# Antibody Side Chains and the Binding of a HicB Family Protein

The target is a HicB family protein from Bacilli.

Target sequence: MKYFAILHKNKNNQFEVSFPDLAPAAATFGDTLEEAIESAHDSLTGYLLTAEDYNEVVTAPTNNPSIFKIQGSDIIVPVEVNLEFERIKEQNN

Starting antibody Fv, numbered sequentially along each chain: VH: EVQLVESGAEVKKPGSSVKVSCKASGDTFSTYIISWVRQAPGQGLEWMGGILPKRGTTNYAQKFQGRVTITADESTSTAYMELSSLRSEDTAVYYCARLVPFAITPDGFRGIILVWGQGTTVTVSS VL: QSALTQPASVSGSLGQSVTISCTGSSSDVGRYNFVSWYQQHPGKAPNLMIYDTNRPKGVSNRFSGSKSGNTASLTISGLQAEDEADYYCSSNDDSGNLVFGGGTKLTVL

Structure prediction before any mutation:
């Protein structure tokens, strides 16, 4: 599954992550761009696995990110999660 | 299914410290918040703080700020809560809990507790 | 910070229904905050009964949750003796910290 994240650099130089299709769910942050992207994957994974476990209906991802409202320095990042792979990792640990 | 197993009961003197461990099962340890909640005898539940293990990011309730330290070891899937300068009113059962975050901000964690540990009784007596 | 308000106690007879309320500010129970419900028997750890308004797998369908405005409600139908316990609601405060209601003691008559 693939959702677009918006990364917004705040006044403390942290990257706040939001998923417009899921907002306010799966929001996270990182102190660097790399950490924020990794945190985005982790947060999306945790949210989707939990929604699956509780049979919660999850909003479908938007295919065209150009419709998102962004600020000038914002970064749009595609975040892809393989739920089958992530579920196998959870069960084997 | 995730299970949380806490360390055994402790008896402590006022002014000392206690460190409670919480071992989690599952390979998603780093993506969930481990929170600590206490319950004094006959009282309600009180959140103390939590940690996101992969980042080491912590959030503490203001009441415990400066006295509580929460840490995690990803290699052992174990979280720790240390409470210092113990007082008699710190006598309580201390639960670790696995919280699924709906949102993580620099200011705190929003989420729901899915799984509770069995609880660790800490008795502070002179 | 806002507290979640629950009645101190409720009672109901075997086979009847009871509803436990949990009222907070708009920031504690509103559109973007999820409320959860926990059951605690004496001497035991709490146990998740309701995830926002959804019932976890393994929880009896006699338990249901709802939310309207600033109030979340736990309804228990077909009351059984084992339902006698303390019940806590939980949400997040304005800073995102986890908060609990004061708890409700359910007595089954």
């Amino acid at each position: 599954m693939k959702y677009f994240a918006i990364l917004h650099k705040n006044k403390n130089n942290q990257f706040e992550v939001s998923f417009p299709d899921l907002a306010p769910a799966a929001a996270t942050f990182g102190d660097t761009l790399e950490e924020a992207i990794e945190s985005a994957h982790d947060s999306l994974t945790g949210y989707l696995l939990t929604a699956e476990d509780y049979n919660e209906v999850v909003t479908a991802p938007t295919n065209n990110p150009s419709i998102f409202k962004i600020q000038g320095s914002d970064i749009i990042v595609p975040v892809e999660v393989n739920l089958e792979f992530e579920r196998i990792k959870e069960q084997n640990n | 299914e995730v299970q949380l197993v806490e360390s055994g009961a402790e008896v402590k003197k006022p002014g000392s410290s206690v460190k409670v461990s919480c071992k989690a099962s599952g390979d998603t340890f780093s993506t969930y918040i481990i929170s600590w909640v206490r319950q004094a005898p006959g009282q309600g539940l009180e959140w103390m703080g939590g940690i996101l293990p992969k980042r080491g990011t912590t959030n503490y309730a203001q009441k415990f700020q400066g006295r509580v330290t929460i840490t995690a070891d990803e290699s052992t899937s174990t979280a720790y809560m240390e409470l210092s300068s113990l007082r008699s009113e710190d006598t309580a059962v201390y639960y670790c809990a696995r919280l699924v975050p709906f949102a993580i901000t620099p200011d705190g964690f929003r989420g729901i507790i899915l799984v509770w540990g069995q609880g660790t009784t800490v008795t502070v007596s002179s | 910070q806002s507290a979640l308000t629950q009645p101190a106690s409720v009672s109901g007879s075997l086979g009847q229904s009871v509803t436990i309320s949990c009222t907070g500010s708009s920031s504690d129970v509103g559109r973007y905050n999820f409320v959860s419900w926990y059951q605690q028997h004496p001497g035991k750890a709490p146990n998740l009964m309701i995830y926002d308004t959804n019932r976890p797998k393994g929880v009896s369908n006699r338990f249901s949750g709802s939310k309207s405005g600033n109030t979340a409600s736990l309804t228990i139908s077909g009351l059984q003796a084992e339902d006698e316990a303390d019940y806590y609601c939980s949400s997040n405060d304005d800073s995102g910290n986890l908060v609990f209601g004061g708890g409700t003691k359910l007595t089954v008559l």

All structures and binding effects here are computational predictions, not experimental measurements.

## CDR-L2 and the adjoining framework

If the CDR-L2 edit light-chain Lys57→Ser is made, binding to the target is likely to be comparable. Neither version can be placed reliably on the target, so the lost charge cannot be tied to any contact. The starting antibody remains the template, the best design so far and the one on which each mutant is built.

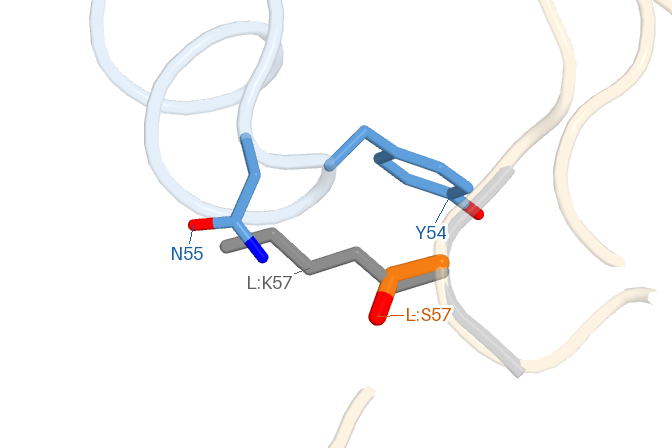
Light-chain Lys57→Ser near target Tyr54 and Asn55, with the old binder overlaid on the new pose, the old side chain gray, the new orange and target residues blue. Here and below, any dashes link polar atoms that lie close in one sampled model; a bond that most other predictions lack is treated as absent in the text.

Where light-chain Tyr51→Ile and Lys57→Asn are made together, predicted affinity slips. The framework loses an aromatic ring and CDR-L2 a charge, but with no dependable model of the complex, the cause stays open. Neither edit is kept.

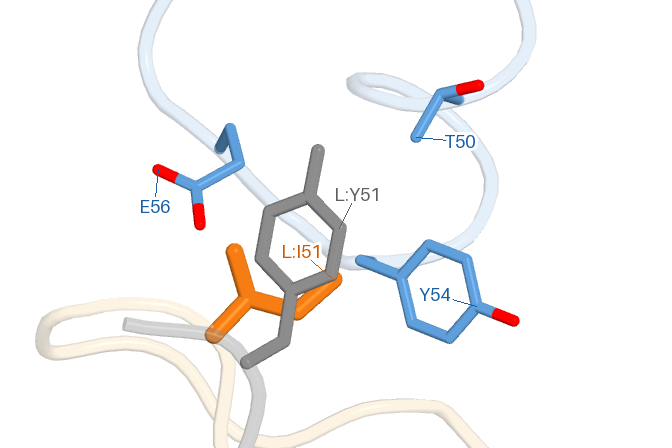
Light-chain Tyr51→Ile beside target Thr50, Tyr54 and Glu56.

## CDR-H3 and CDR-H2

Following heavy-chain Ile104→Pro and Pro106→Met, the target is expected to be bound worse than by the template. Moving a proline within CDR-H3 could change the loop's shape, although both poses are too uncertain to show this. The pair is dropped.

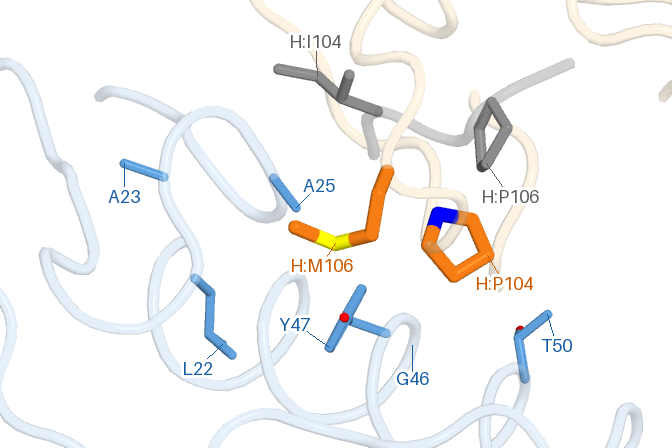
Heavy-chain Ile104→Pro and Pro106→Met near target Ala25, Tyr47 and Thr50, with the old binder overlaid on the new pose.

The complex formed by the target and the mutant bearing heavy-chain Lys54→Asn is likely looser than with the template. Removing a positive charge from CDR-H2 may weaken attraction to this acidic target, though no contacts can be assigned. The lysine stays.

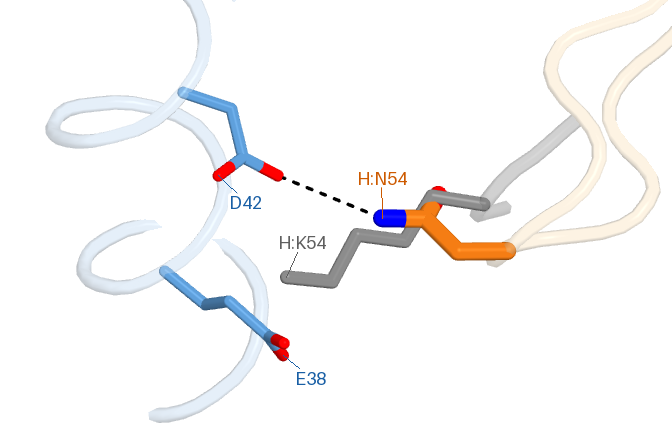
Heavy-chain Lys54→Asn beside target Glu38 and Asp42.

Another edit is made to CDR-H2: heavy-chain Thr57→Ile. The predicted outcome for binding is a large improvement. The antibody now takes a well-defined position, with the isoleucine against target Phe29, a strand residue. Replacing a small polar side chain with a larger hydrocarbon probably gives that ring a better partner. This mutant becomes the template.

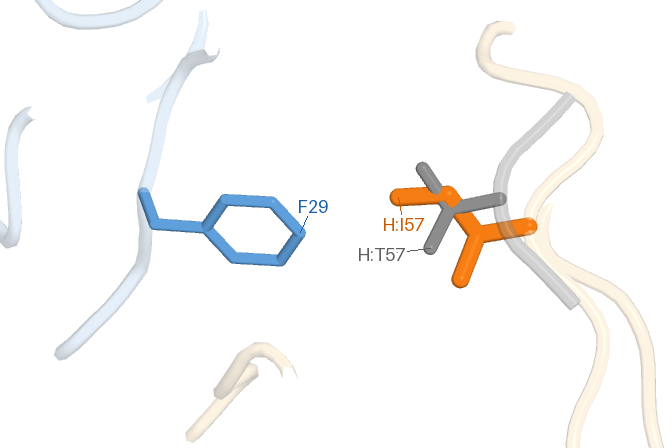
Heavy-chain Thr57→Ile beside target Phe29.

## The light-chain surface and neighboring CDR-H3

The computed effect of light-chain Tyr32→Asp on affinity is negligible. The CDR-L1 tyrosine rests on Pro24 in a target loop, whereas aspartate finds no lasting partner. That contact therefore seems dispensable, and the template is unchanged.

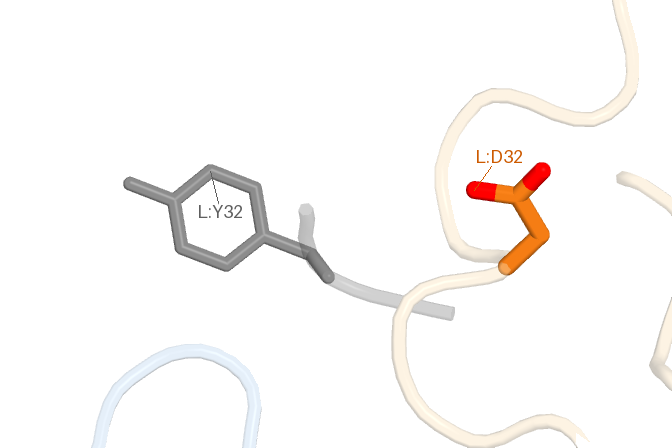
Light-chain Tyr32→Asp, with the old binder overlaid on the new pose and no target residue near enough to draw.

If light-chain Tyr51→Trp is made, binding is likely to be much the same. Tyrosine touches target Thr50, and the larger ring also reaches target Ala51, Tyr54 and Glu56. Light-chain Phe34 picks up target Ala25, and light-chain Asn54 hydrogen-bonds to target Glu56. However, light-chain Asp52 now approaches that same glutamate, and repulsion may cancel the gains. The edit is not kept.

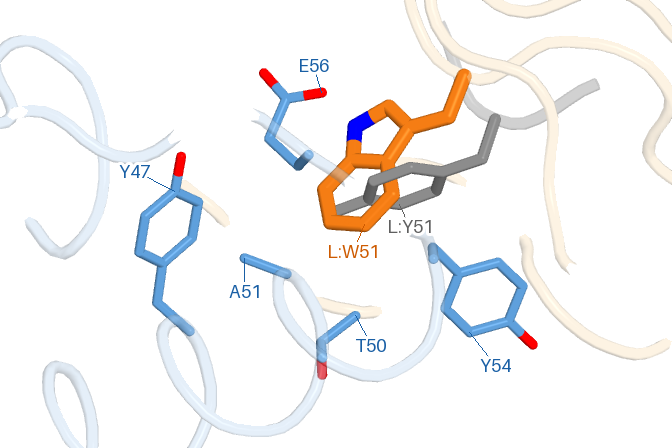
Light-chain Tyr51→Trp among target Thr50, Ala51, Tyr54 and Glu56.

Where heavy-chain Thr105→Met and Leu114→His are made in CDR-H3, modelled affinity is preserved. Methionine, like threonine, only grazes target Phe29. Histidine replaces leucine's packing against target Tyr54 with a hydrogen bond, plausibly an even trade at a residue offering both a ring and a hydroxyl. The template stands.

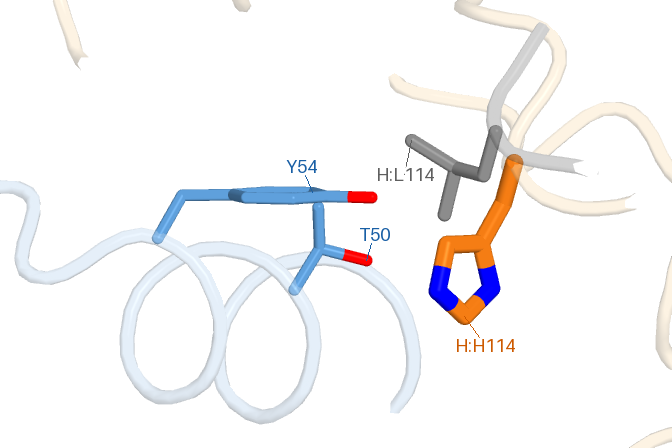
Heavy-chain Leu114→His beside target Thr50 and Tyr54.

Following light-chain Tyr32→Phe and Pro56→Lys, the target is predicted to be bound less well than by the template. Phenylalanine loses the contact with target Pro24, while lysine in CDR-L2 lies against target Tyr54 as proline does. Because the aspartate mutant loses the same contact harmlessly, suspicion falls on removing the rigid proline, but that edit is not tested alone. Both are discarded.

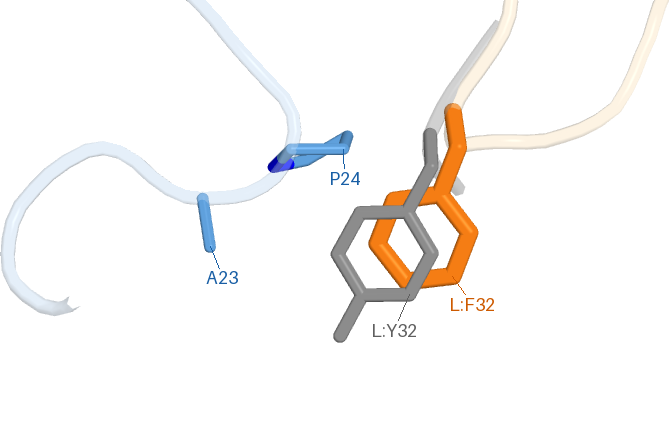
Light-chain Tyr32→Phe beside target Ala23 and Pro24.

## CDR-H3 and CDR-L1 at the target's loops

The complex formed with the mutant bearing heavy-chain Val100→Gly and Phe102→Asn is likely tighter than with the template. Glycine gives up most of valine's contact with target Thr50, and asparagine keeps the backbone-to-backbone hydrogen bond with target Ala26. Elsewhere, heavy-chain Pro106 gains contact with target Glu16, and light-chain Phe34 with target Ala25. A less bulky CDR-H3 may settle more easily, though neither edit can be credited separately. Both enter the template.

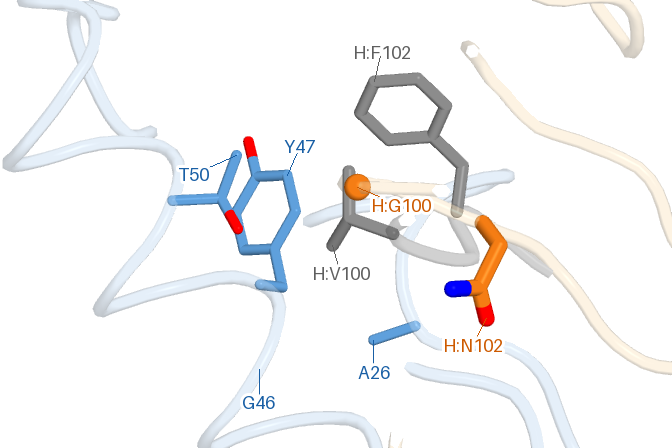
Heavy-chain Val100→Gly and Phe102→Asn near target Ala26, Gly46, Tyr47 and Thr50.

An edit is made to CDR-L1: light-chain Phe34→Tyr. The expected outcome for binding is an improvement. The ring leaves target Ala25 to lie against target Glu56 and hydrogen-bond with it, suggesting that the added hydroxyl suits this acidic loop residue. Farther away, heavy-chain Gly26 gains a backbone hydrogen bond with target Asn93, and heavy-chain Tyr32 replaces heavy-chain Asp27 against target Glu90. The edit is carried forward.

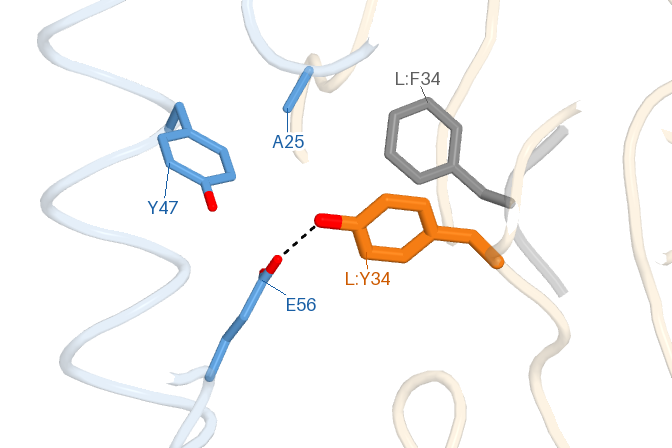
Light-chain Phe34→Tyr among target Ala25, Tyr47 and Glu56.

No appreciable effect on affinity is expected from heavy-chain Arg110→Phe. Neither side chain at this CDR-H3 position consistently reaches the target, which may explain why such different chemistry is tolerated. The template keeps arginine.

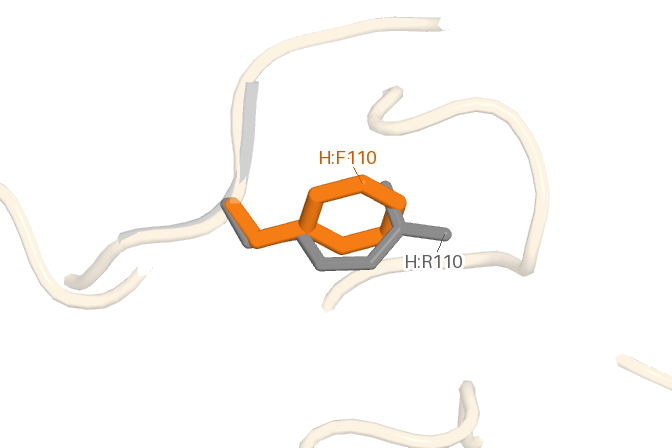
Heavy-chain Arg110→Phe, with no target residue near enough to draw.

If light-chain Tyr34→Phe and Asn54→Arg are made, binding is likely to be far poorer. Phenylalanine returns to target Ala25, giving up the hydrogen bond to target Glu56. In CDR-L2, asparagine's packing against target Asn55 gives way to arginine's glancing contact with target Glu56 and Val57.

Light-chain Tyr51 also loses its hydrogen bond to target Glu56. Heavy-chain Gly26 and Tyr32 lose their recently gained contacts, and heavy-chain Asp27 nears the like-charged target Glu90. Undoing a helpful edit probably explains part of the decline, while the arginine's share is unknown. The template is retained.

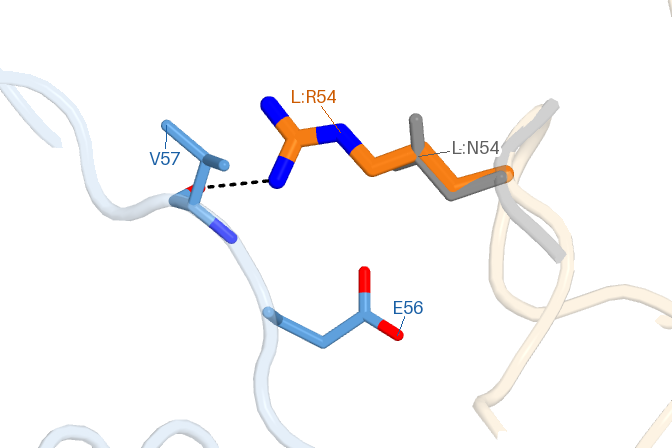
Light-chain Asn54→Arg near target Glu56 and Val57, with the old binder overlaid on the new pose.

## Along the target's strands and helices

Where heavy-chain Pro106→Arg is made, predicted affinity falls. Arginine keeps proline's packing against target Gln14 and Phe29, and adds hydrogen bonds to target Gln14 and the Gly30 backbone, plus a salt bridge to target Asp31. Heavy-chain Arg55 also gains a hydrogen bond to target Thr28.

Against this, heavy-chain Gly26 and Asp27 lose their hydrogen bonds to target Asn93, and heavy-chain Tyr32 leaves target Gly46. New polar contacts require shedding water, and here they may not repay the distant losses and a more flexible CDR-H3. Proline stays.

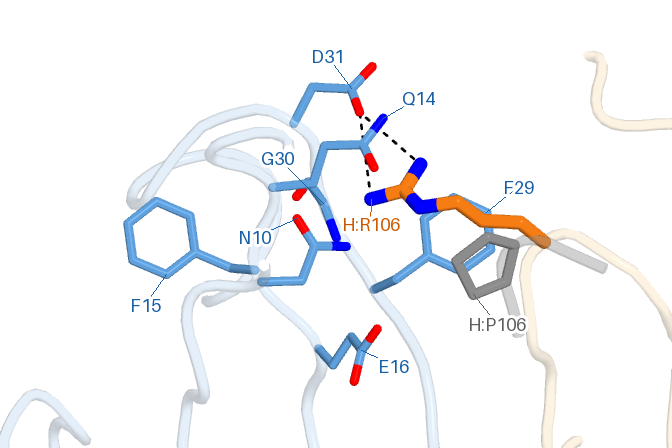
Heavy-chain Pro106→Arg among target Gln14, Glu16, Phe29, Gly30 and Asp31.

Following heavy-chain Tyr32→Leu and light-chain Tyr51→His, the target is expected to be bound far worse than by the template. The CDR-H1 tyrosine contacts target Gly46 and Glu90 and hydrogen-bonds to the latter, whereas leucine merely brushes the glycine. The light-chain tyrosine covers target Thr50, Tyr54 and Glu56 and hydrogen-bonds to that glutamate, whereas histidine keeps only the packing against it.

Hydrogen bonds from heavy-chain Gly26 to target Asn93 and from light-chain Tyr34 to target Glu56 also disappear. Both edited sites appear to suit a large ring that can lie on a helix and reach an acid, but their contributions cannot be separated. Neither edit is kept.

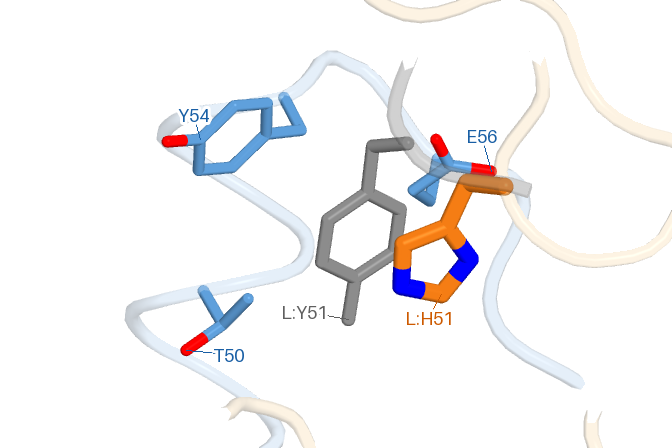
Light-chain Tyr51→His beside target Thr50, Tyr54 and Glu56.

The complex formed with the mutant bearing heavy-chain Phe109→Leu and light-chain Val35→Phe is likely tighter than with the template. These CDR-H3 and CDR-L1 positions make no persistent target contact before or after, so direct contacts do not explain the gain. Heavy-chain Ile104 newly packs against target Thr28, which suggests an indirect adjustment of loop shape. Both edits join the template.

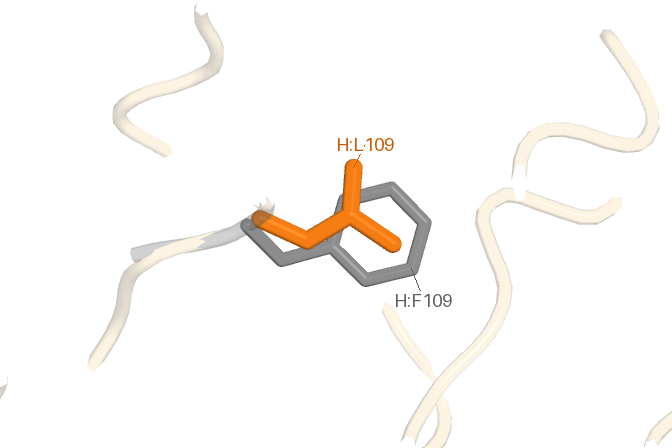
Heavy-chain Phe109→Leu, with no target residue near enough to draw.

Edits are made to CDR-H2 and CDR-L2: heavy-chain Arg55→Val and light-chain Lys57→Leu. The predicted outcome for binding is a steep decline, and the antibody can no longer be placed reliably. In the template, the arginine lies against target Phe29 and Glu35, forms a salt bridge with that glutamate, and hydrogen-bonds to target Ser39 and the Phe29 backbone. Short, nonpolar valine cannot provide this link between strand and helix.

The lysine only skims target Asp53 and Asn55, and serine is tolerated there in the starting antibody. Losing the arginine is thus the likelier cause, although no mutant isolates it. Both edits are dropped.

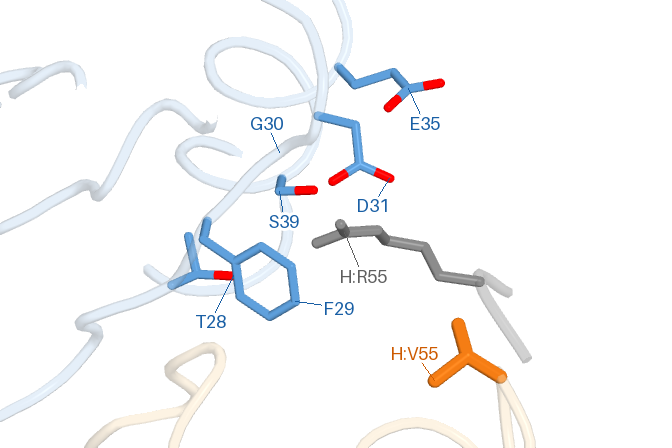
Heavy-chain Arg55→Val among target Phe29, Glu35 and Ser39.

## The interface as a whole

The best design carries heavy-chain Thr57→Ile, Val100→Gly, Phe102→Asn and Phe109→Leu, with light-chain Phe34→Tyr and Val35→Phe. It is predicted to bind far better than the starting antibody, through a confidently modelled interface.

Final sequence: VH: EVQLVESGAEVKKPGSSVKVSCKASGDTFSTYIISWVRQAPGQGLEWMGGILPKRGITNYAQKFQGRVTITADESTSTAYMELSSLRSEDTAVYYCARLGPNAITPDGLRGIILVWGQGTTVTVSS VL: QSALTQPASVSGSLGQSVTISCTGSSSDVGRYNYFSWYQQHPGKAPNLMIYDTNRPKGVSNRFSGSKSGNTASLTISGLQAEDEADYYCSSNDDSGNLVFGGGTKLTVL

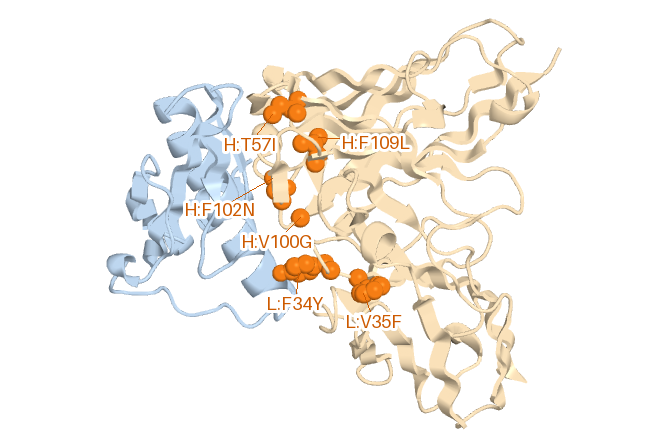
The final complex, with the target pale blue, the binder pale orange and side chains that differ from the start as orange spheres.

Around target Phe29, the predictions favor nonpolar side chains: heavy-chain Ile57, Ile104 and Pro106. The backbones of heavy-chain Asn102 and Ile104 hydrogen-bond along target Ala26 to Thr28, so the shape of CDR-H3 probably matters too. The neighboring acidic helix suits long, positive side chains, with heavy-chain Lys54 pairing with target Glu38 and Asp42, and heavy-chain Arg55 with target Glu35.

At target Glu56 and Glu90, the predictions favor aromatic rings that donate hydrogen bonds: light-chain Tyr34 and Tyr51 for the former, and heavy-chain Tyr32 for the latter. Target Tyr54 takes largely nonpolar packing from heavy-chain Leu114 and light-chain Leu48, Tyr51 and Pro56.

The predictions disfavor mutants that strip the CDR-H2 charges, replace those tyrosines with smaller residues, or give up the prolines at heavy-chain 106 and light-chain 56, though much of this evidence comes from paired edits. Extra contacts from a larger side chain bring no predicted gain when they come with like charges pushed together or bonds lost elsewhere.